The starting design is a nanobody modelled against a bacterial type II toxin-antitoxin system toxin of the RelE/ParE family. Its structures, and the effect of every edit, are inferred from computation rather than measured.

Target sequence: MPETRVIFFQDDRGEVPVLKWLNKLLKQDRKGYANCIARIEQLAEYGFELRRPAADFLRDGIYELRAKHIRVQYRILYFFHGQNVVILAHAIIKEDNQVPEREIDLALTYKNLFILNSEVHTYIESEEETDEEN

Starting nanobody, numbered sequentially rather than by an antibody scheme: QVQLQESGGGLVQAGGSLRLSCAASGRTLSNYYVGWYRQAPGKERELVATIYKMDATYYADSVRGRFTIARDNAKNTVYLQMNSLNPEDTAVYYCNARKSYTFSRGGGRYWGQGTQVTVSS

Here is the predicted structure of the unmutated complex.
Amino acid sequence: MPETRVIFFQDDRGEVPVLKWLNKLLKQDRKGYANCIARIEQLAEYGFELRRPAADFLRDGIYELRAKHIRVQYRILYFFHGQNVVILAHAIIKEDNQVPEREIDLALTYKNLFILNSEVHTYIESEEETDEEN
Amino acid sequence: QVQLQESGGGLVQAGGSLRLSCAASGRTLSNYYVGWYRQAPGKERELVATIYKMDATYYADSVRGRFTIARDNAKNTVYLQMNSLNPEDTAVYYCNARKSYTFSRGGGRYWGQGTQVTVSS
Repeated sequence: MPETRVIFFQDDRGEVPVLKWLNKLLKQDRKGYANCIARIEQLAEYGFELRRPAADFLRDGIYELRAKHIRVQYRILYFFHGQNVVILAHAIIKEDNQVPEREIDLALTYKNLFILNSEVHTYIESEEETDEEN
Repeated sequence: QVQLQESGGGLVQAGGSLRLSCAASGRTLSNYYVGWYRQAPGKERELVATIYKMDATYYADSVRGRFTIARDNAKNTVYLQMNSLNPEDTAVYYCNARKSYTFSRGGGRYWGQGTQVTVSS
């Protein structure tokens, strides 16, 4: 089964919004973090074939990836770049019945920046740490 | 870079227990997302359980409460304790390791060869 490459959006200042959000979530809600990462792994596995309840289309090429823990609902907003690449743009804890328009607009802003210069907005993991000896 | 070896599979009666092991060589698993997938004949591979950073764990709904995933960094091994097994748990179980935050196709993802679990009624 073909896998989809999942890339974190990096802004002009070098911040990586979704990664920063995930790292904060890990400290605050470890189970919510695990559920979000599992959804990202499913997105890498299925790409554009990922369907409800895990993912849904919002508008203007922005999709939402859905996760939850107990009553807390998480949304990671993403868009496609070609057929096999997904960019994770913005993440929120959903407090209303719908993802607020301002959050979709932010993801769309990141999408437009990425289209204009994808290379500078592609997070590249810093030098790979050498794994410890077994 | 990472070589994974599963063990602990076999034949068990319904209601029984098994413990699967995923031992790694070549690299330590401490910086890896490590999980168990399973695939029954004619079905799609499904994620069963995964352990992430700081022992954050995920379980598929079908196994929640019955299966437990745990990491032993000293032995460089991840375990899947499977209790209250039923025939629908019958599958080949695969260990998978992925380096944190590397979700690209073909990079940083390692699979074991699989171990058969068969649950008889």

The binder's CDR1 and CDR2 lie along a helical face of the target, with binder Tyr33 and Tyr52 against target Ile37, and binder Lys53 and Met54 against target Leu26. From CDR3, Tyr101 and Phe103 reach target Phe8 and its hydrophobic neighbors, while Arg98 and Arg109 pair with target glutamates. Each trial edits the best design so far, called the reference, and is compared with it.

Is the target predicted to be bound less tightly after Met54Gly? Yes, far less tightly. In CDR2, methionine rests against target Leu26 while its backbone hydrogen-bonds to target Arg30. Glycine keeps that bond but has no side chain to cover the leucine. The lost hydrophobic contact probably explains the drop, perhaps along with a floppier loop.

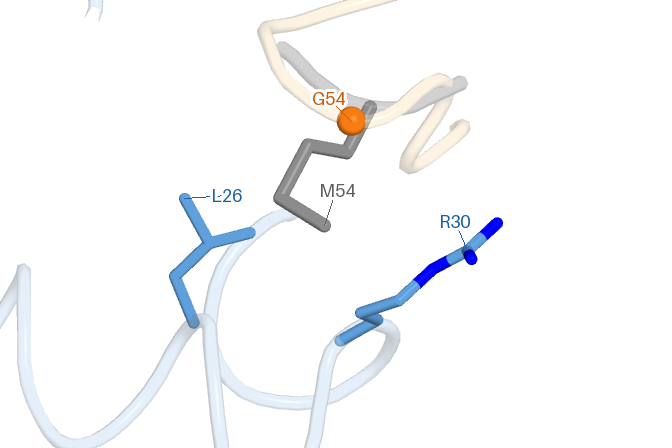
Binder Met54Gly beside target Leu26 and Arg30, with the old side chain in gray, the new in orange and target residues in blue. Only one of the repeated predictions is pictured each time, with dashes for its possible hydrogen bonds; the text follows the consensus of the predictions, so the two can differ.

True or false: relative to the reference, Tyr33Ile is expected to favor binding. False; it is expected to disfavor binding. This CDR1 tyrosine touches target Ile37 and hydrogen-bonds to the target's own Tyr33. Isoleucine makes no lasting contact, so it seems that a hydrophobic side chain is not enough without the ring's reach or shape. Elsewhere, binder Lys53 leaves target Leu26, and binder Arg64 comes near the like-charged target Lys31.

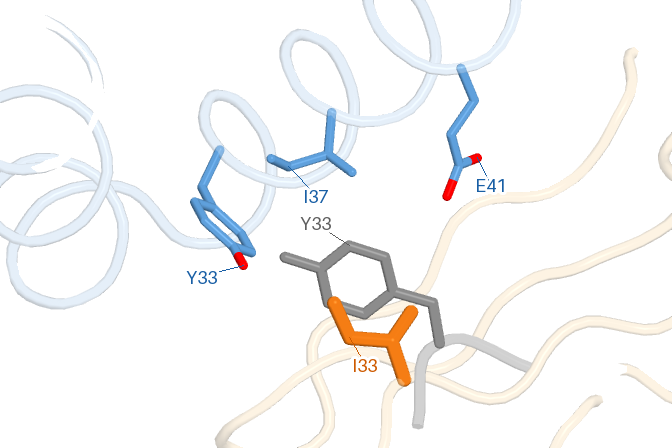
Binder Tyr33Ile with target Tyr33, Ile37 and Glu41.

Do Tyr52His, Ala56Leu and Arg109Lys together improve predicted binding, or are they a liability? They are a liability. In CDR2, histidine trades the tyrosine's contacts with target Ala34 and Ile37 for contact and a hydrogen bond with target Tyr33, while leucine keeps target Arg30 and adds Ala34. In CDR3, lysine gives up the arginine's salt bridges to target Glu3 and Glu45. The binder also moves, and no single edit can be assigned the blame.

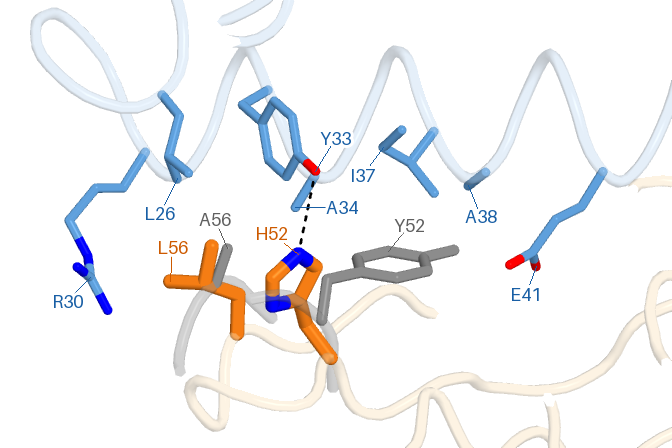
Binder Tyr52His and Ala56Leu with target Arg30, Tyr33, Ala34 and Ile37.

Does the model have the target bound less tightly after Lys99Pro? No, more tightly, and this design becomes the reference. The CDR3 lysine only grazes the target's acidic tail at Glu128, Glu129 and Asp131, and proline has no stable contact. The salt bridge from binder Arg45 to target Glu45 even disappears, so these contacts do not explain the gain. Proline restricts the backbone and may hold the loop in a useful shape.

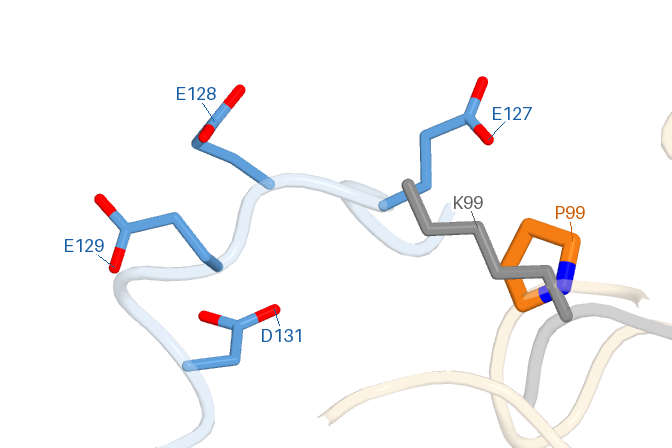
Binder Lys99Pro with target Glu127, Glu128, Glu129 and Asp131.

True or false: Tyr52Ser would favor binding in the prediction. False; it would disfavor it. In the current reference, this tyrosine spans target Tyr33, Ala34, Ile37 and Glu41, and hydrogen-bonds to the glutamate. Serine merely brushes target Tyr33, and the binder settles differently. A hydroxyl on so short a side chain apparently cannot replace a ring that covers several turns of helix.

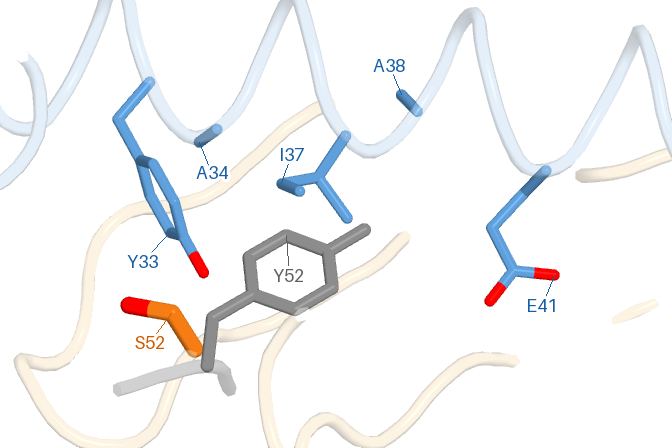
Binder Tyr52Ser with target Tyr33, Ala34, Ile37 and Glu41.

Is the combination of Tyr33Val, Arg98Lys and Phe103Glu a predicted improvement or a liability? A large liability. As the binder repositions, its Val33 meets target Glu41 instead of Tyr33 and Ile37, and its Lys98 pairs with target Glu45 instead of Glu41. Binder Phe103 had nestled among target Val6, Phe8, Ile37, Ile40 and Glu41, and glutamate keeps none of these. A negative charge is a poor match for a greasy patch with an acidic rim, though this trial cannot isolate its cost.

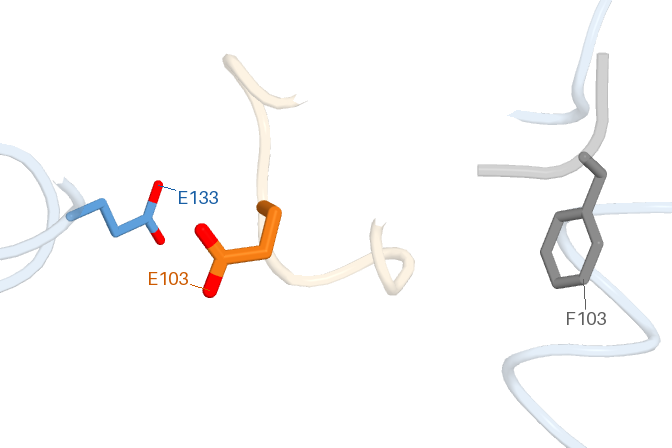
Binder Phe103Glu with target Glu133, the old binder laid onto the new pose.

Should we expect the target to be bound less tightly after Tyr32Phe, Tyr58Pro and Tyr101Phe? Yes, by a wide margin. In the reference, binder Tyr32 in CDR1 has no regular partner, Tyr58 touches target Ala38, and Tyr101 lies in a largely hydrophobic site, hydrogen-bonding to target Asn23 and Tyr33. The edited binder cannot be placed reliably, so its contacts are unknown. Losing the hydroxyl at 101 or distorting the strand after CDR2 with proline could each contribute.

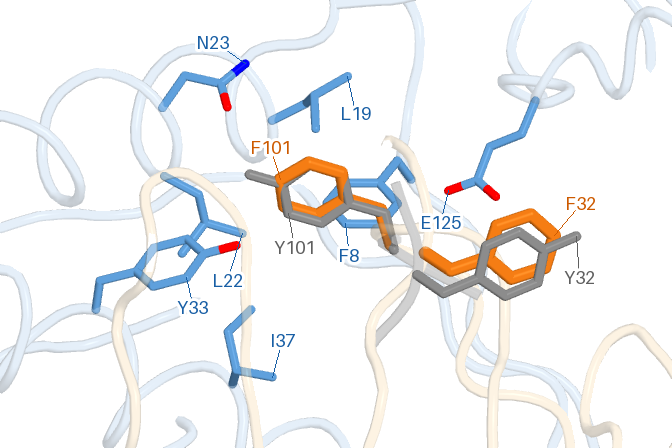
Binder Tyr101Phe and Tyr32Phe with target Phe8, Leu19, Asn23 and Tyr33.

True or false: by the model's estimate, Arg105Tyr favors binding. False; it disfavors binding. The CDR3 arginine lies against target Glu3 and Glu45, with hydrogen bonds to Glu3 and the backbone of Met1. Tyrosine only skims target Arg5, the binder shifts, and its Tyr101 leaves target Phe8. A long, positive side chain probably suits these acidic surroundings better than a neutral ring.

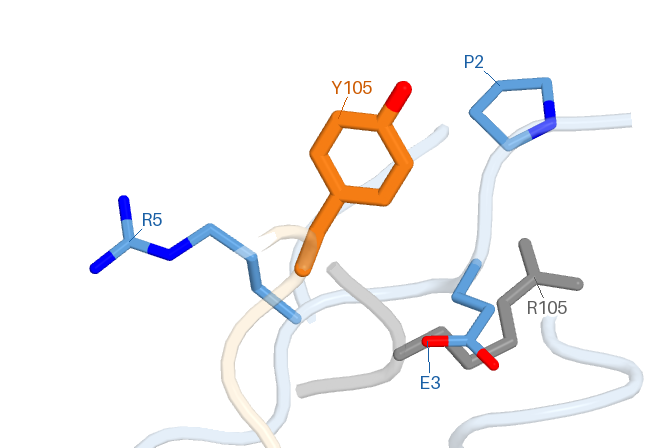
Binder Arg105Tyr with target Pro2, Glu3 and Arg5, the old binder laid onto the new pose.

Does Tyr33Phe improve computed binding, or is it a liability? It improves binding and is carried into the reference. Phenylalanine loses the hydrogen bond to target Tyr33 but stays against target Ile37, and binder Lys53 now touches target Tyr33. Set beside the isoleucine result, this suggests that the aromatic ring matters here and the hydroxyl is dispensable.

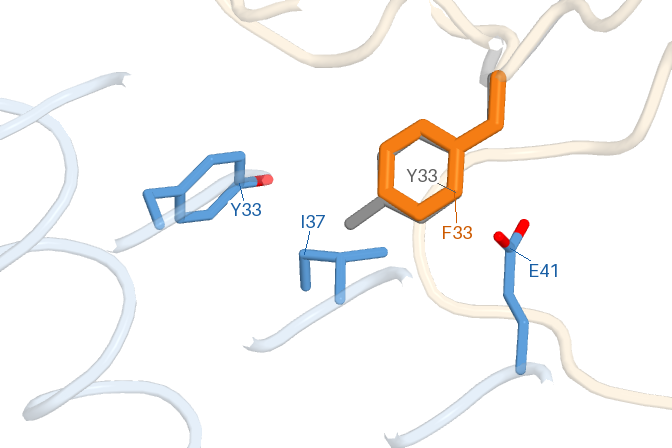
Binder Tyr33Phe with target Tyr33, Ile37 and Glu41.

Is the target modelled as less tightly bound after Phe33Ile, Tyr52Phe and Lys53Asp? Yes, much less tightly. The edits remove a ring from beside target Ile37, take away the hydroxyl that bonds to target Glu41, and put a short acid where lysine lay along target Leu26 and Tyr33. No trustworthy arrangement emerges to show new contacts. Isoleucine at 33 already fared poorly alone, but each edit's share here is unknown.

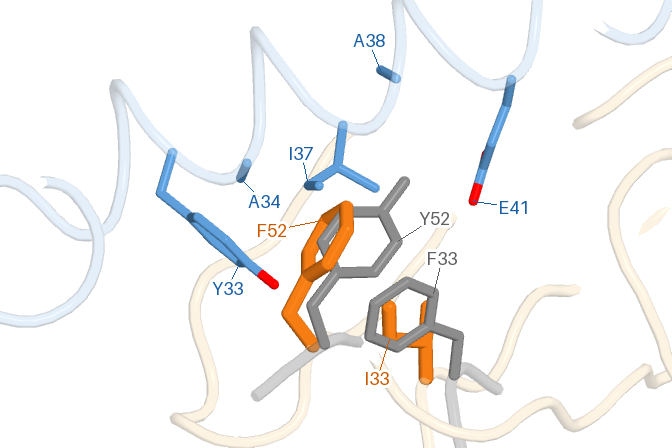
Binder Tyr52Phe and Phe33Ile with target Tyr33, Ala34, Ile37 and Glu41.

True or false: Gly26Tyr is predicted to favor binding. False; predicted binding is essentially unaffected, and the reference keeps glycine. Neither residue at this CDR1 position holds any contact with the target, so the added ring presumably has nothing to work on.

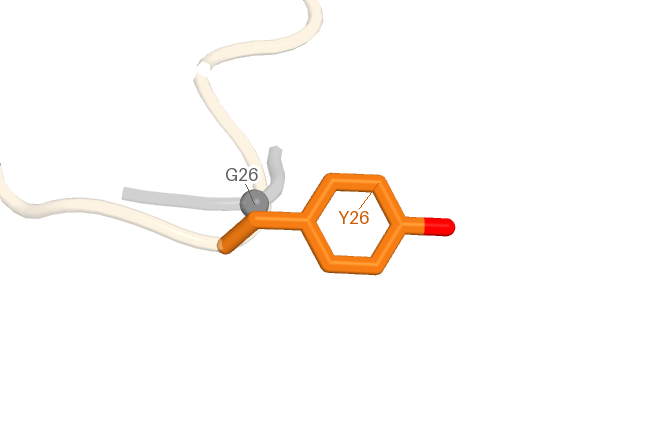
Binder Gly26Tyr, with no target residue close enough to draw.

Would Tyr52Gly be expected to improve binding, or to be a liability? A liability. Glycine loses all of the tyrosine's contacts along the target helix, including the hydrogen bond to Glu41. The binder moves, bringing its Glu44 near the like-charged target Glu49, just as with serine. Both results suggest that the large side chain helps seat the binder.

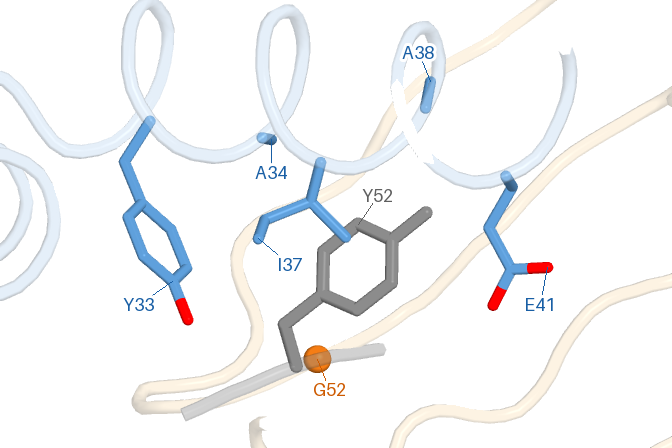
Binder Tyr52Gly with target Tyr33, Ala34, Ile37 and Glu41.

Will the target be bound less tightly, as modelled, after Arg109Tyr? No, about equally tightly, and the arginine stays. Although it forms salt bridges in the starting design, this CDR3 residue has no persistent partner in the current reference, and tyrosine finds none either. Those early charge pairs seem not to be essential.

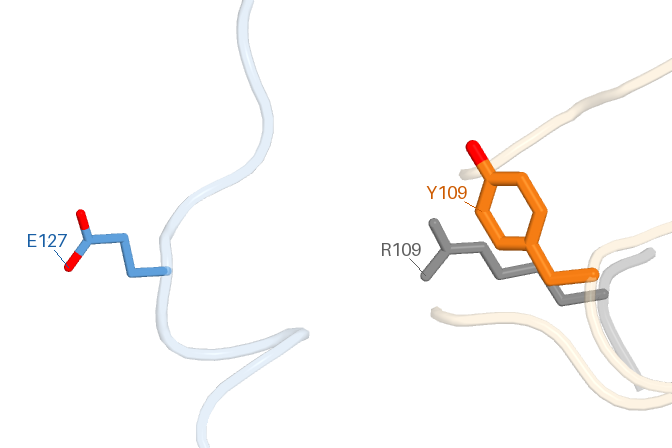
Binder Arg109Tyr with target Glu127.

True or false: Arg27Phe, Met54Phe and Ala56Gln together would favor predicted binding. False; they would strongly disfavor it. In the reference, binder Arg27 in CDR1 just reaches the target's acidic tail, Met54 covers target Leu26, and Ala56 sits against target Arg30 and Tyr33. The variant's placement is too uncertain to give new contacts. Bulkier side chains may crowd CDR2 against the helix, but the three edits cannot be separated.

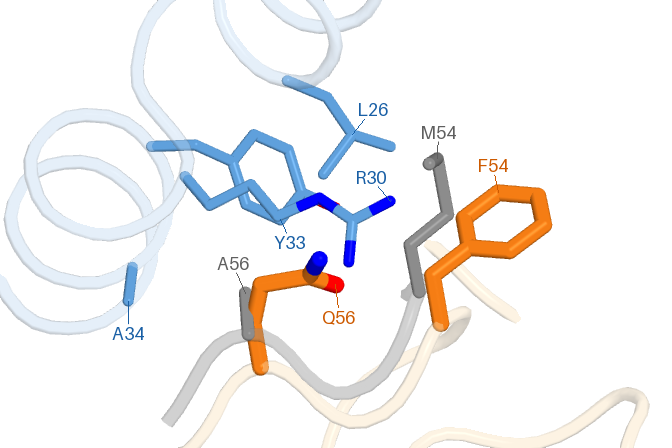
Binder Ala56Gln and Met54Phe with target Leu26, Arg30, Tyr33 and Ala34.

Do Leu29Ile, Lys53Leu and Thr102Tyr improve modelled binding, or are they a liability? They improve it, and all three join the reference. Binder position 29 in CDR1 has no steady contact either way. Leu53 lets go of target Tyr33 but keeps Leu26, a natural partner for an uncharged, greasy side chain. In CDR3, Tyr102 touches and hydrogen-bonds to target Glu41, where threonine had no partner. The binder also shifts: its Thr57 bonds to target Lys31, and its Tyr101 leaves target Phe8, Leu19 and Tyr33 for Glu125 and Glu127. The credit belongs to the set as a whole.

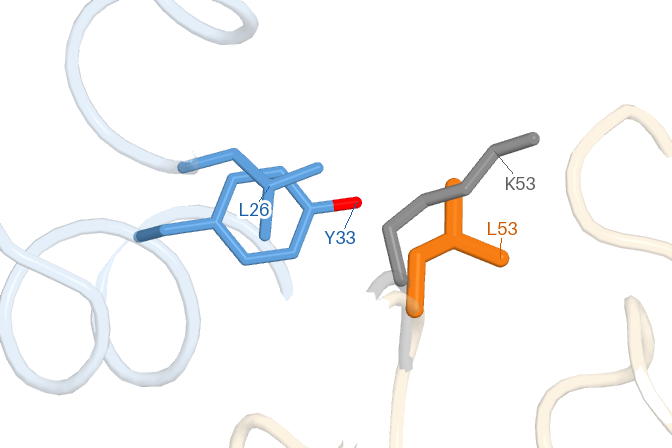
Binder Lys53Leu with target Leu26 and Tyr33.

That design is the best overall, carrying Leu29Ile, Tyr33Phe, Lys53Leu, Lys99Pro and Thr102Tyr. Its interface is modelled with confidence, and its predicted binding is far better than the starting design's.

Final sequence: QVQLQESGGGLVQAGGSLRLSCAASGRTISNYFVGWYRQAPGKERELVATIYLMDATYYADSVRGRFTIARDNAKNTVYLQMNSLNPEDTAVYYCNARPSYYFSRGGGRYWGQGTQVTVSS

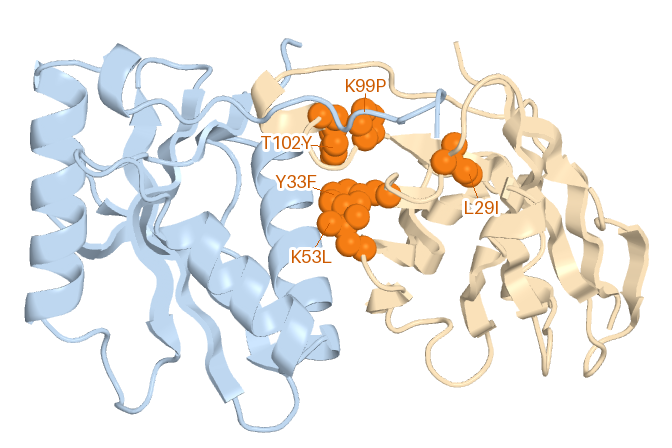
The final complex, with the target in pale blue, the binder in pale orange and side chains that differ from the start as orange spheres.

Against this target, the predictions favor a binder that covers the helical face with rings and hydrophobic side chains. Single edits support phenylalanine at binder position 33 against target Ile37, tyrosine at 52 reaching target Glu41, methionine at 54 over target Leu26, proline at 99, and arginine at 105 near acidic target residues. With less direct evidence, they favor binder Leu53 beside target Leu26, Phe103 in the patch of target Val6, Phe8 and Ile40, and Arg98 and Tyr102 around target Glu41. They disfavor shrinking binder positions 33, 52 and 54 or putting tyrosine at 105, and show no benefit from tyrosine at 26 or 109. Acids at 53 and 103, proline at 58 and extra bulk at 54 and 56 also look risky, though these appear only alongside other edits.